Biochemist: Our target is the C-terminal domain of a GspG-type protein from a Candidatus Saccharibacteria bacterium; GspG is the major pseudopilin of the type II secretion system. The binder is a 67-residue minibinder.
Target sequence: MVFIALPALQRNQRDTQRKNDLNRELTAVRNYQANNKNQVPTGNWRVIFASYLNPDNNSEFKDPDGSDYDFSGTNYTAANGEYIRKRKHDNGQSLIIVYWGASCGEGKLQQKQGNNSIALSMTLDGGGVYCVNN
Starting binder sequence: DDVRYARILLDAADEAEDKGDSEEVVRIYREFLEEYGSKMSRFLLKAVRQSYAEALEDAREEEAARQ

This is the structural model for those sequences.
Amino acid sequence: MVFIALPALQRNQRDTQRKNDLNRELTAVRNYQANNKNQVPTGNWRVIFASYLNPDNNSEFKDPDGSDYDFSGTNYTAANGEYIRKRKHDNGQSLIIVYWGASCGEGKLQQKQGNNSIALSMTLDGGGVYCVNN
Amino acid sequence: DDVRYARILLDAADEAEDKGDSEEVVRIYREFLEEYGSKMSRFLLKAVRQSYAEALEDAREEEAARQ
């Protein structure tokens, strides 16, 4: 009994950690906004995300399967309003997708005007896309 | 503290990138890696090294385009 249920429990625990990690990144975005006139990170945004989330060795930001996270950037228009449903980069890193000009919607993105809106998503082991937005 | 100063360098690199000054981006990231490479997280260093490699390629392309 216990051994049969263990893989599903471990999968759920990994996806819970992934959701926590995505919410940590959303918090880092909001901290950036507080310091930057409510603007979302652009330009050198991968470095900005990293520097606000995990600048030193006092915490870990890594997929529970042991892989590093990789950020992939797009926007509402380039994504055609659709979630990217890819969990892994070809190099094996776990994808976090960043969507400028978007917010989370049921089954698809919602378009947001201006330069203050960002959505973040992951595809989960248990299926589906988990999305958070500022 | 080291995190605050390191962030100042990273902000300067971002400003240089906005201006399209890839040689300046390269110089700033080189300084960051030399001064803070042993003090910052692996996650941040990975992101910086990736951006540094991109800036090096951009600087080479900018040099070639001036011919």
How does the starting design sit?

Structural biologist: Its first and third helices lie along a target helix. Binder Leu10, Ala47 and Val48 pack against target Val47, while Leu44 covers target Ala50, Ser51 and Pro55. Phe43 reaches target Ala50, Leu53, Phe61 and Phe71. Around these sit polar contacts: Arg42 forms a salt bridge with target Asp68, Lys46 hydrogen-bonds to Gln93, and Ser41 meets the loop at Asn54 to Asp56. Everything here is computed: interfaces were generated by a model, and binding effects were predicted by scoring them, not measured.

Biochemist: Trial 1 combines Leu10 to Ile, Ser41 to Thr and Phe43 to Ile. Leu10 touches target Val47, Ser41 hydrogen-bonds to the backbone of Asn54, and Phe43 packs on four target residues. Should I expect the triple swap to boost binding?

Structural biologist: No, expect a decline, by the prediction; the starting design remains the working design. Ile10 keeps Val47 and adds Ile48, but Thr41 loses its bonds to the loop and keeps only packing on Pro55. Ile43 retains Ala50 and Phe61 and loses Leu53 and Phe71. One inference is that Ile, smaller than Phe and not aromatic, fills that nonpolar site less well, though the three swaps aren't separated.

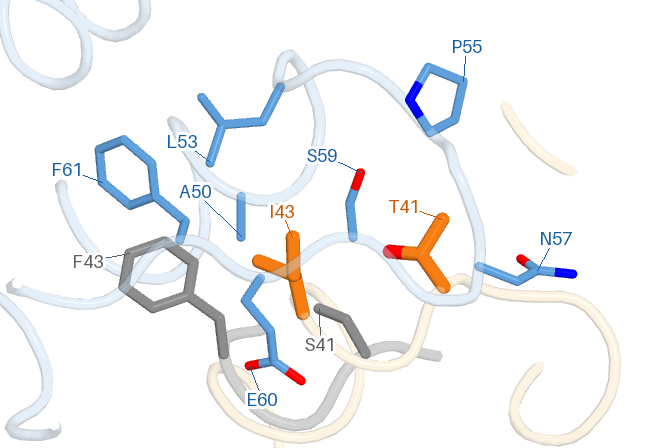
Phe43 to Ile and Ser41 to Thr near target Ala50, Leu53, Pro55, Asn57, Ser59, Glu60 and Phe61; the old side chains are gray, the new ones orange and the target residues blue. Here and below, any dashes link polar atoms that lie close in one sampled model; the text counts only contacts that most of the models share.

Biochemist: Trial 2 brings Arg7 to Leu, Glu17 to Phe and Asp18 to Arg, all on helix 1. Arg7 hydrogen-bonds to the backbone of target Ser51 and packs on Tyr52, Glu17 only grazes Asn44, and Asp18 has no lasting contact. Better binder, worse binder, or equivalent?

Structural biologist: Better binder, and by a wide margin in the prediction, so all three swaps carry forward. Leu7 now packs on target Pro55, and Phe17 on Gly43 and Asn44. Arg18 still has no steady partner. The likely gain is nonpolar surface where charged side chains had been, but the trial can't divide the credit.

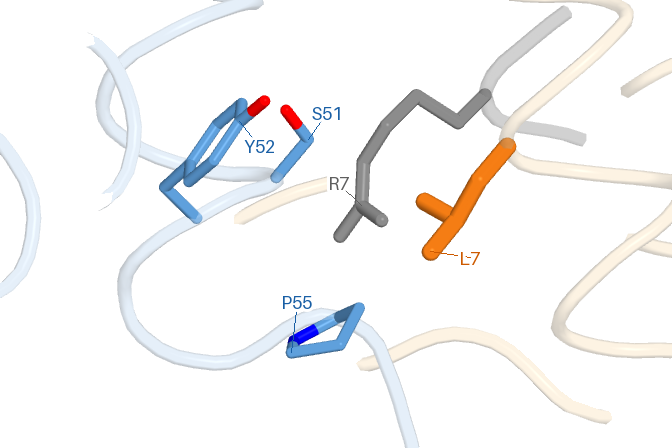
Arg7 to Leu beside target Ser51, Tyr52 and Pro55.

Biochemist: Trial 3 pairs Asp14 to Asn with Ala47 to Asp. Asp14 lies lightly against target Asn44 and Ile48; the binder's Ala47 packs on the target's Val47. What is the expected outcome relative to the working design?

Structural biologist: Likely impaired, and severely. The swaps are dropped. The model no longer places the binder with confidence, so there are no new contacts to interpret. My inference is that a charged Asp47 is a poor match for nonpolar Val47.

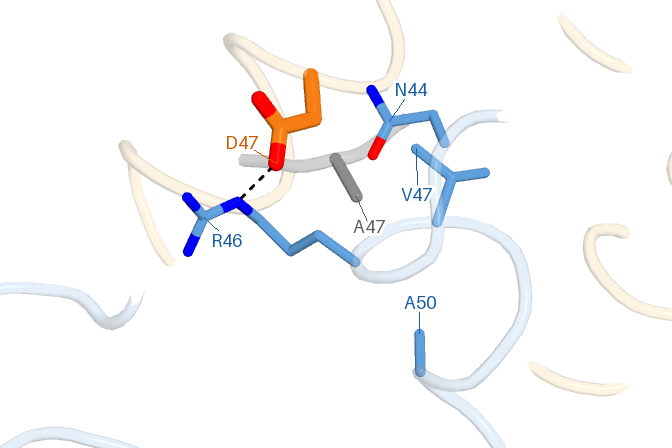
Ala47 to Asp near target Asn44, Arg46, Val47 and Ala50.

Biochemist: In trial 4, Phe17 becomes Asn and Gln50 becomes Ser. Phe17 packs on target Gly43 and Asn44, while Gln50 is only marginally in touch with Arg46. Does this pair hurt binding?

Structural biologist: No, it is predicted to help, so Asn17 and Ser50 join the working design. Asn17 still packs on Asn44, and Ser50 touches nothing steadily. Elsewhere, Asp14 gains a hydrogen bond to target Tyr32 and packs on Ile48, while Ser51 of the binder loses its hydrogen bond to Asn44. The contacts don't show which swap matters.

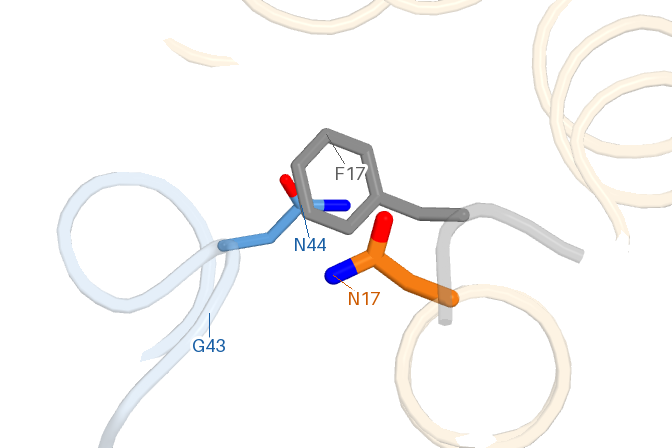
Phe17 to Asn beside target Gly43 and Asn44.

Biochemist: Trial 5 has Leu44 to Ala and Lys46 to Leu. Leu44 packs on target Ala50, Ser51 and Pro55, and Lys46 hydrogen-bonds to Gln93. Would that disrupt binding to the target?

Structural biologist: Yes, binding is predicted to be badly disrupted, and the working design stands. No trustworthy placement emerges, so the new contacts are unknown. Ala is much smaller than Leu and would cover less of that nonpolar patch, and Leu46 can't hydrogen-bond to Gln93; either could contribute.

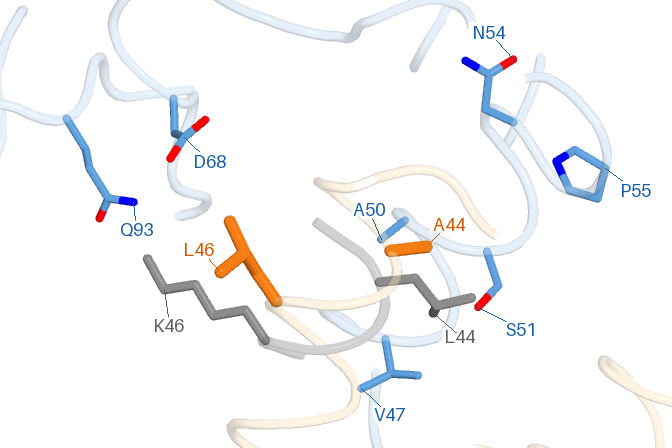
Leu44 to Ala and Lys46 to Leu near target Val47, Ala50, Ser51, Asn54, Pro55, Asp68 and Gln93.

Biochemist: Trial 6 makes three swaps: Leu7 to Arg, Asp14 to Asn and Ala47 to Asp. Leu7 packs on target Pro55, Asp14 bonds to Tyr32 and packs on Ile48, and Ala47 packs on Arg46 and Val47. My supervisor asked me to check: is this version a better binder than the working design?

Structural biologist: No, it's predicted to be a much poorer binder, and nothing carries forward. Again the model settles on no reliable pose. Asp47 could in principle attract target Arg46, but any such benefit evidently doesn't rescue the trio. A charge against Val47 remains a plausible cost.

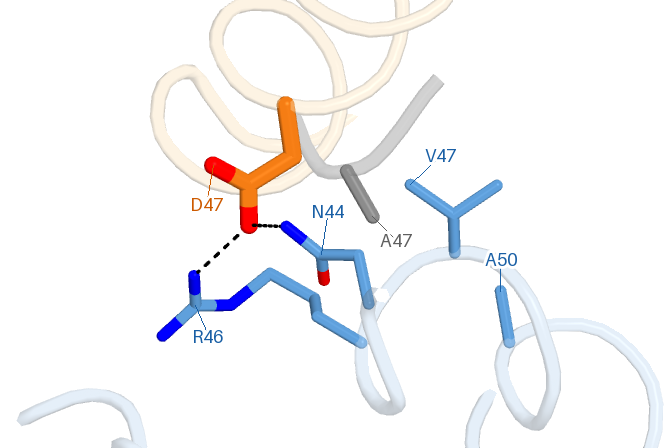
Ala47 to Asp near target Asn44, Arg46, Val47 and Ala50.

Biochemist: Trial 7 takes Asn17 to Phe and Ala47 to Asp. Asn17 packs on target Asn44; Ala47 still sits on Arg46 and Val47. Should I expect a boost?

Structural biologist: No, expect a steep decline, as predicted; the working design is unchanged. The placement is once more too uncertain to read contacts from. Asp47 is the natural suspect for the same charge reason, though it has never been tried alone.

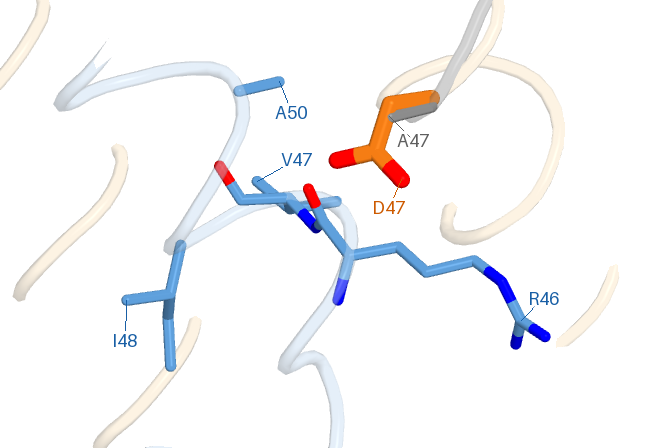
Ala47 to Asp, with the variant laid onto the earlier design's pose, near target Arg46, Val47, Ile48 and Ala50.

Biochemist: Trial 8 joins Asp14 to Asn with Asn17 to Phe. Asp14 has its hydrogen bond to target Tyr32 and its packing on Ile48; Asn17 packs on Asn44. Better, worse, or equivalent?

Structural biologist: Better binder, by the prediction, and both swaps are kept. Asn14 gives up the Tyr32 bond but stays on Ile48, and Phe17 packs on Gly43 and Asn44. Backbone hydrogen bonds also appear from Ser38 and Lys39 to target Asn57, and Lys46 gains a salt bridge with Asp68. Removing a charge beside nonpolar Ile48 may help, but the two swaps came together.

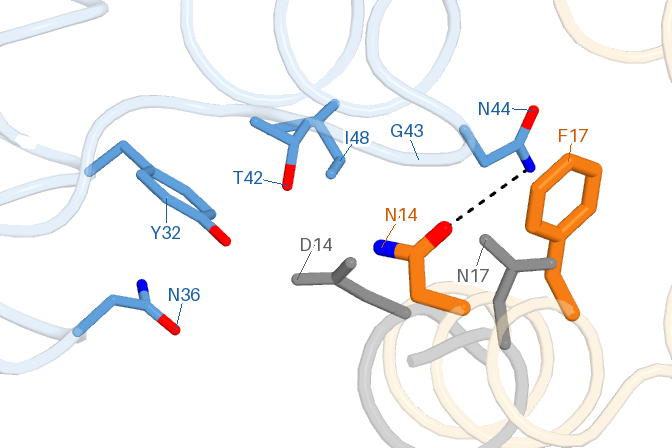
Asp14 to Asn and Asn17 to Phe near target Tyr32, Asn36, Thr42, Gly43, Asn44 and Ile48.

Biochemist: In trial 9, Arg4 becomes Glu, Leu7 becomes Arg and Ser50 becomes Ile. Only Leu7 has steady contacts, with target Ser51 and Pro55. What is the expected outcome against the working design?

Structural biologist: Likely impaired, by a large margin, so all three are dropped. Arg7 hydrogen-bonds to and packs on target Tyr52, and Ile50 packs on Arg46, but the whole binder shifts. Leu10 loses Val47, Arg18 loses a hydrogen bond to Tyr32, and Ser38 loses Asn57. Perhaps the new polar contact doesn't repay the lost nonpolar one at Pro55.

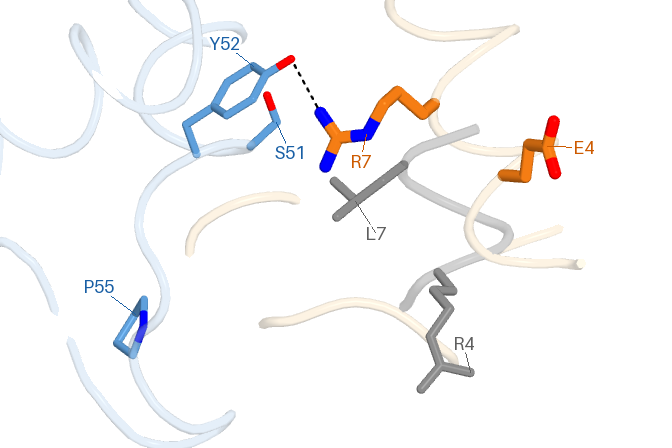
Leu7 to Arg and Arg4 to Glu near target Ser51, Tyr52 and Pro55.

Biochemist: Trial 10 is Met40 to Ile with Lys46 to Ile. Met40 lightly meets target Pro55, Asp56 and Asn57. Lys46 holds a salt bridge with Asp68 and a hydrogen bond to Gln93. Does this hurt the binder's binding?

Structural biologist: Yes, it is predicted to hurt binding badly, and the working design stays. Ile40 keeps the same light contacts, while Ile46 merely packs on Asp68. Leu7 also loses Pro55, and Asn14 moves from Ile48 to Asn44. The likeliest reason is that uncharged Ile can't replace Lys as a partner for Asp68.

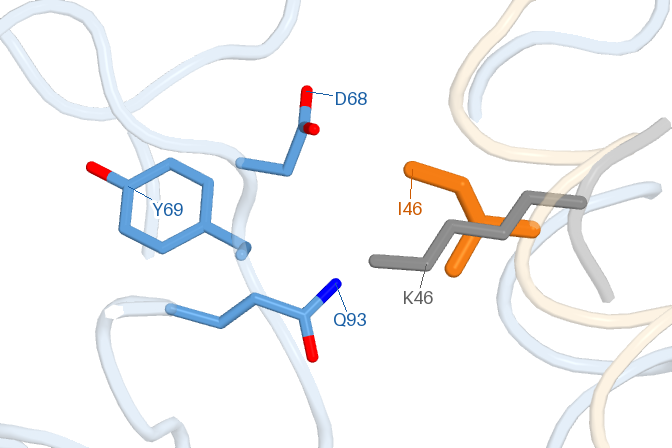
Lys46 to Ile near target Asp68, Tyr69 and Gln93.

Biochemist: Trial 11 has Asn14 to Asp, Lys46 to Leu and Ser50 to Gln. Asn14 packs on target Ile48, Lys46 pairs with Asp68 and Gln93, and Ser50 is free of steady contacts. Would these disrupt binding?

Structural biologist: Yes, some disruption is predicted, and the swaps aren't kept. Asp14 has only slight contact with Asn44 and Ile48, Leu46 packs on Asp68 without a salt bridge, and Gln50 just reaches Arg46. Arg18 loses Tyr32 as well. Losing the Lys46 charge pair may explain part of it, but the trio is not resolved.

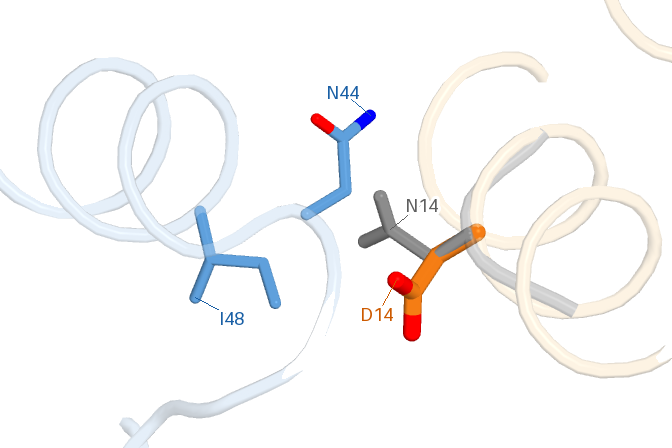
Asn14 to Asp beside target Asn44 and Ile48.

Biochemist: Trial 12 swaps Met40 to Gln and Lys46 to Glu. The old contacts are those slight ones from Met40 to the 55–57 loop, and Lys46 with Asp68 and Gln93. For my supervisor again: is it a better binder than the working design?

Structural biologist: No, the prediction makes it a far poorer binder, so the working design holds. Glu46 finds a salt bridge with target Lys62 but now sits near Asp68, which has the same charge. Gln40 loses its steady contact, the binder shifts, and Leu7 comes off Pro55. Repulsion from Asp68 is a reasonable inference.

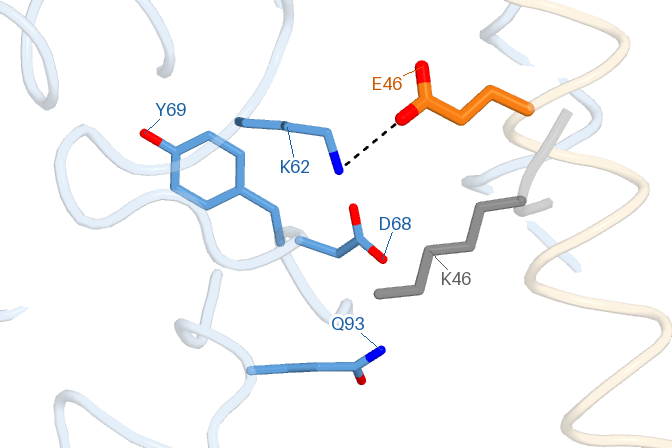
Lys46 to Glu near target Lys62, Asp68, Tyr69 and Gln93.

Biochemist: Trial 13 is Val3 to Thr plus Leu7 to Arg. Val3 barely meets target Pro55 and Asp56; Leu7 packs on Ser51 and Pro55. Should I expect a boost?

Structural biologist: No, expect a decline, on the prediction, and neither swap stays. Arg7 does hydrogen-bond to both the side chain and backbone of Ser51, and packs on Tyr52. Yet Thr3 touches nothing steadily, Leu10 loses Val47, and backbone pairings from Lys39 to Asn57 and Ser41 to Pro55 disappear. Extra hydrogen bonds at position 7 seem not to offset the lost packing.

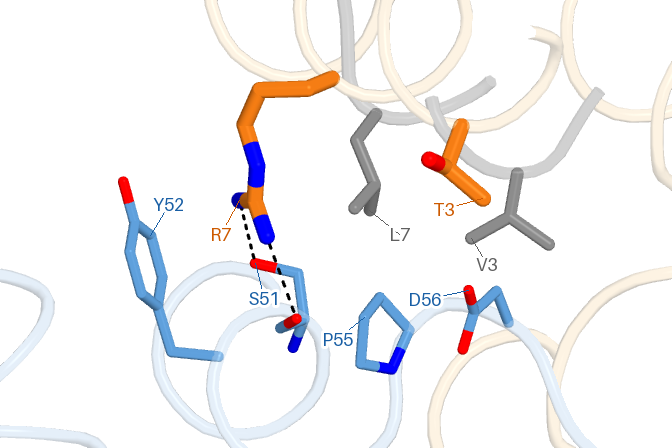
Leu7 to Arg and Val3 to Thr near target Ser51, Tyr52, Pro55 and Asp56.

Biochemist: Trial 14 combines Phe17 to His, Met40 to Leu and Arg42 to Asp. Phe17 packs on target Gly43 and Asn44, Met40 sits lightly by the loop, and Arg42 forms a salt bridge with Asp68, despite lying near like-charged Lys62. Better, worse, or equivalent?

Structural biologist: Worse binder, by a wide predicted margin; the working design is kept. His17 retains only Asn44, Leu40 packs on Pro55, and Asp42 scarcely meets Asn57. The backbone bonds to Asn57 from Ser38 and Lys39 go too. Putting a negative charge where a positive one paired with Asp68 is a likely cost, but not an isolated one.

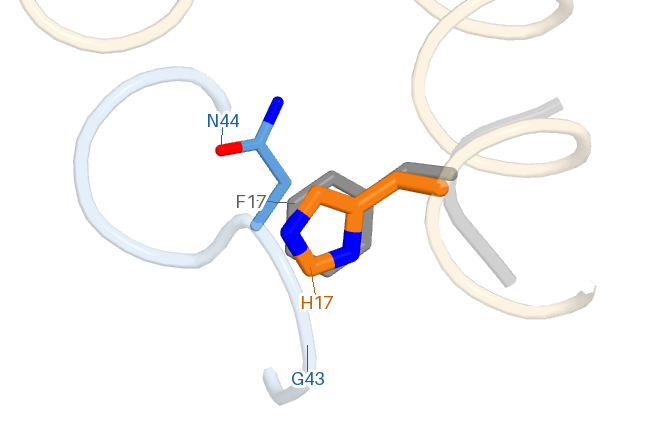
Phe17 to His beside target Gly43 and Asn44.

Biochemist: Trial 15 has Lys39 to Thr and Met40 to Ser. Lys39 pairs backbone to backbone with target Asn57, and Met40 makes light contact with Pro55, Asp56 and Asn57. What is the expected outcome relative to the working design?

Structural biologist: Likely impaired, so both are dropped. Thr39 and Ser40 make only glancing contact with the loop. Ser38 loses Asn57 and Ser41 loses Asn54, although Leu7 and Asp11 gain contacts with Tyr52. The smaller side chains may cover the loop less well.

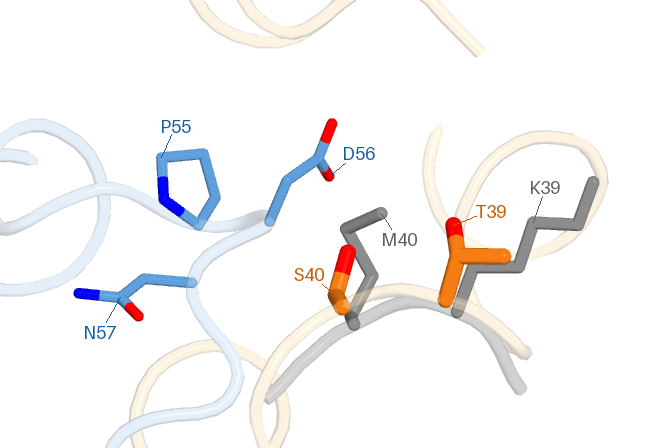
Lys39 to Thr and Met40 to Ser near target Pro55, Asp56 and Asn57.

Biochemist: Trial 16 takes Asn14 to Asp and Phe17 to Gln. Asn14 packs on target Ile48, Phe17 on Gly43 and Asn44. Does this hurt binding?

Structural biologist: Yes, it is predicted to hurt a great deal, and the working design stays. Gln17 hydrogen-bonds to and packs on Asn44 but loses Gly43; Asp14 has only weak contact with Tyr32, Asn44 and Ile48. Lys46 also loses its salt bridge with Asp68. Restoring a charge beside Ile48 may be part of the cost.

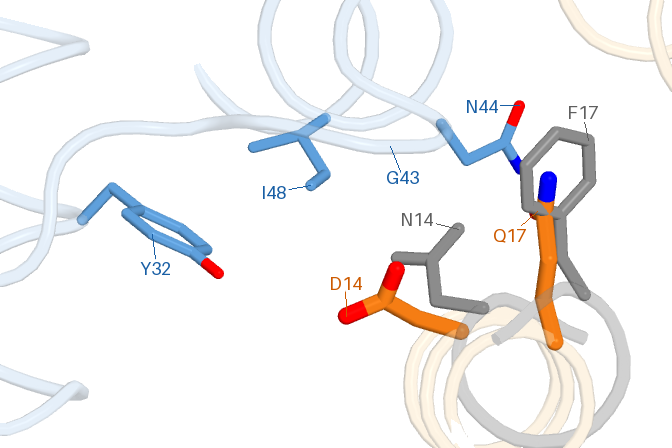
Asn14 to Asp and Phe17 to Gln near target Tyr32, Gly43, Asn44 and Ile48.

Biochemist: Trial 17 is Leu10 to Asp with Ser51 to Glu. Leu10 packs on target Val47, and the binder's Ser51 hydrogen-bonds to Asn44. Would that disrupt binding?

Structural biologist: Yes, severe disruption is predicted, and neither swap is adopted. The model offers no dependable pose. A charged Asp10 facing nonpolar Val47 is a sensible suspect, though Glu51 may contribute.

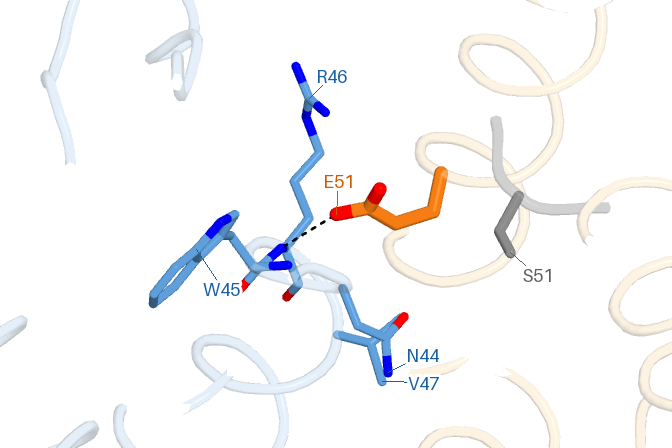
Ser51 to Glu near target Asn44, Trp45, Arg46 and Val47.

Biochemist: Which design comes out on top?

Structural biologist: The one from trial 8, predicted to be far better than the start. It differs by Arg7 to Leu, Asp14 to Asn, Glu17 to Phe, Asp18 to Arg and Gln50 to Ser.
Final binder sequence: DDVRYALILLDAANEAFRKGDSEEVVRIYREFLEEYGSKMSRFLLKAVRSSYAEALEDAREEEAARQ

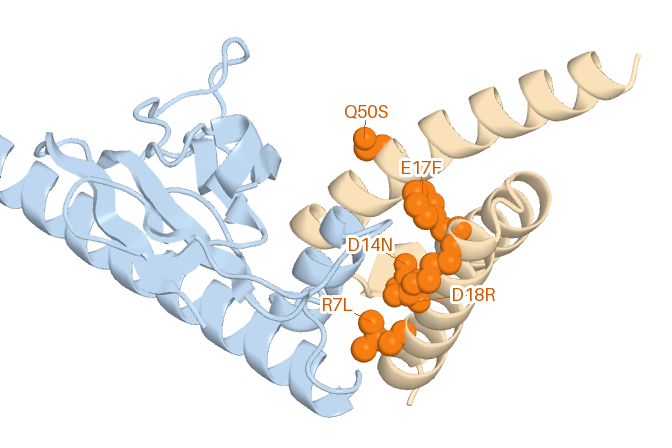
The whole final complex, with the target pale blue, the binder pale orange and the side chains that differ from the start shown as orange spheres.

Biochemist: So what does this target want from a binder?

Structural biologist: The predictions favor a nonpolar core. Leu10, Ala47 and Val48 meet target Val47, Leu44 covers Ala50 to Pro55, and Phe43 sits among Ala50, Asn54, Phe61 and Phe71. Avoid charge at 10 and 47: every trial with Asp there fares far worse, always alongside other swaps. Leu suits position 7, since each return to Arg loses, even when it adds hydrogen bonds.

Biochemist: And the polar positions?

Structural biologist: Keep positive charge at 42 and 46 to face target Asp68; Leu, Ile and Glu at 46 all appear in losing trials. At 14, Asn beside Ile48 looks preferable to Asp. Position 17 is less certain: Phe is in the best design and His and Gln are in losing ones, but Asn was once part of an improvement. Ser41 and the backbone at 38 and 39 hold the 54–57 loop, so change that stretch cautiously. Most swaps came in groups, so these are leanings to test one at a time, and whether any of these designs truly binds is still unknown.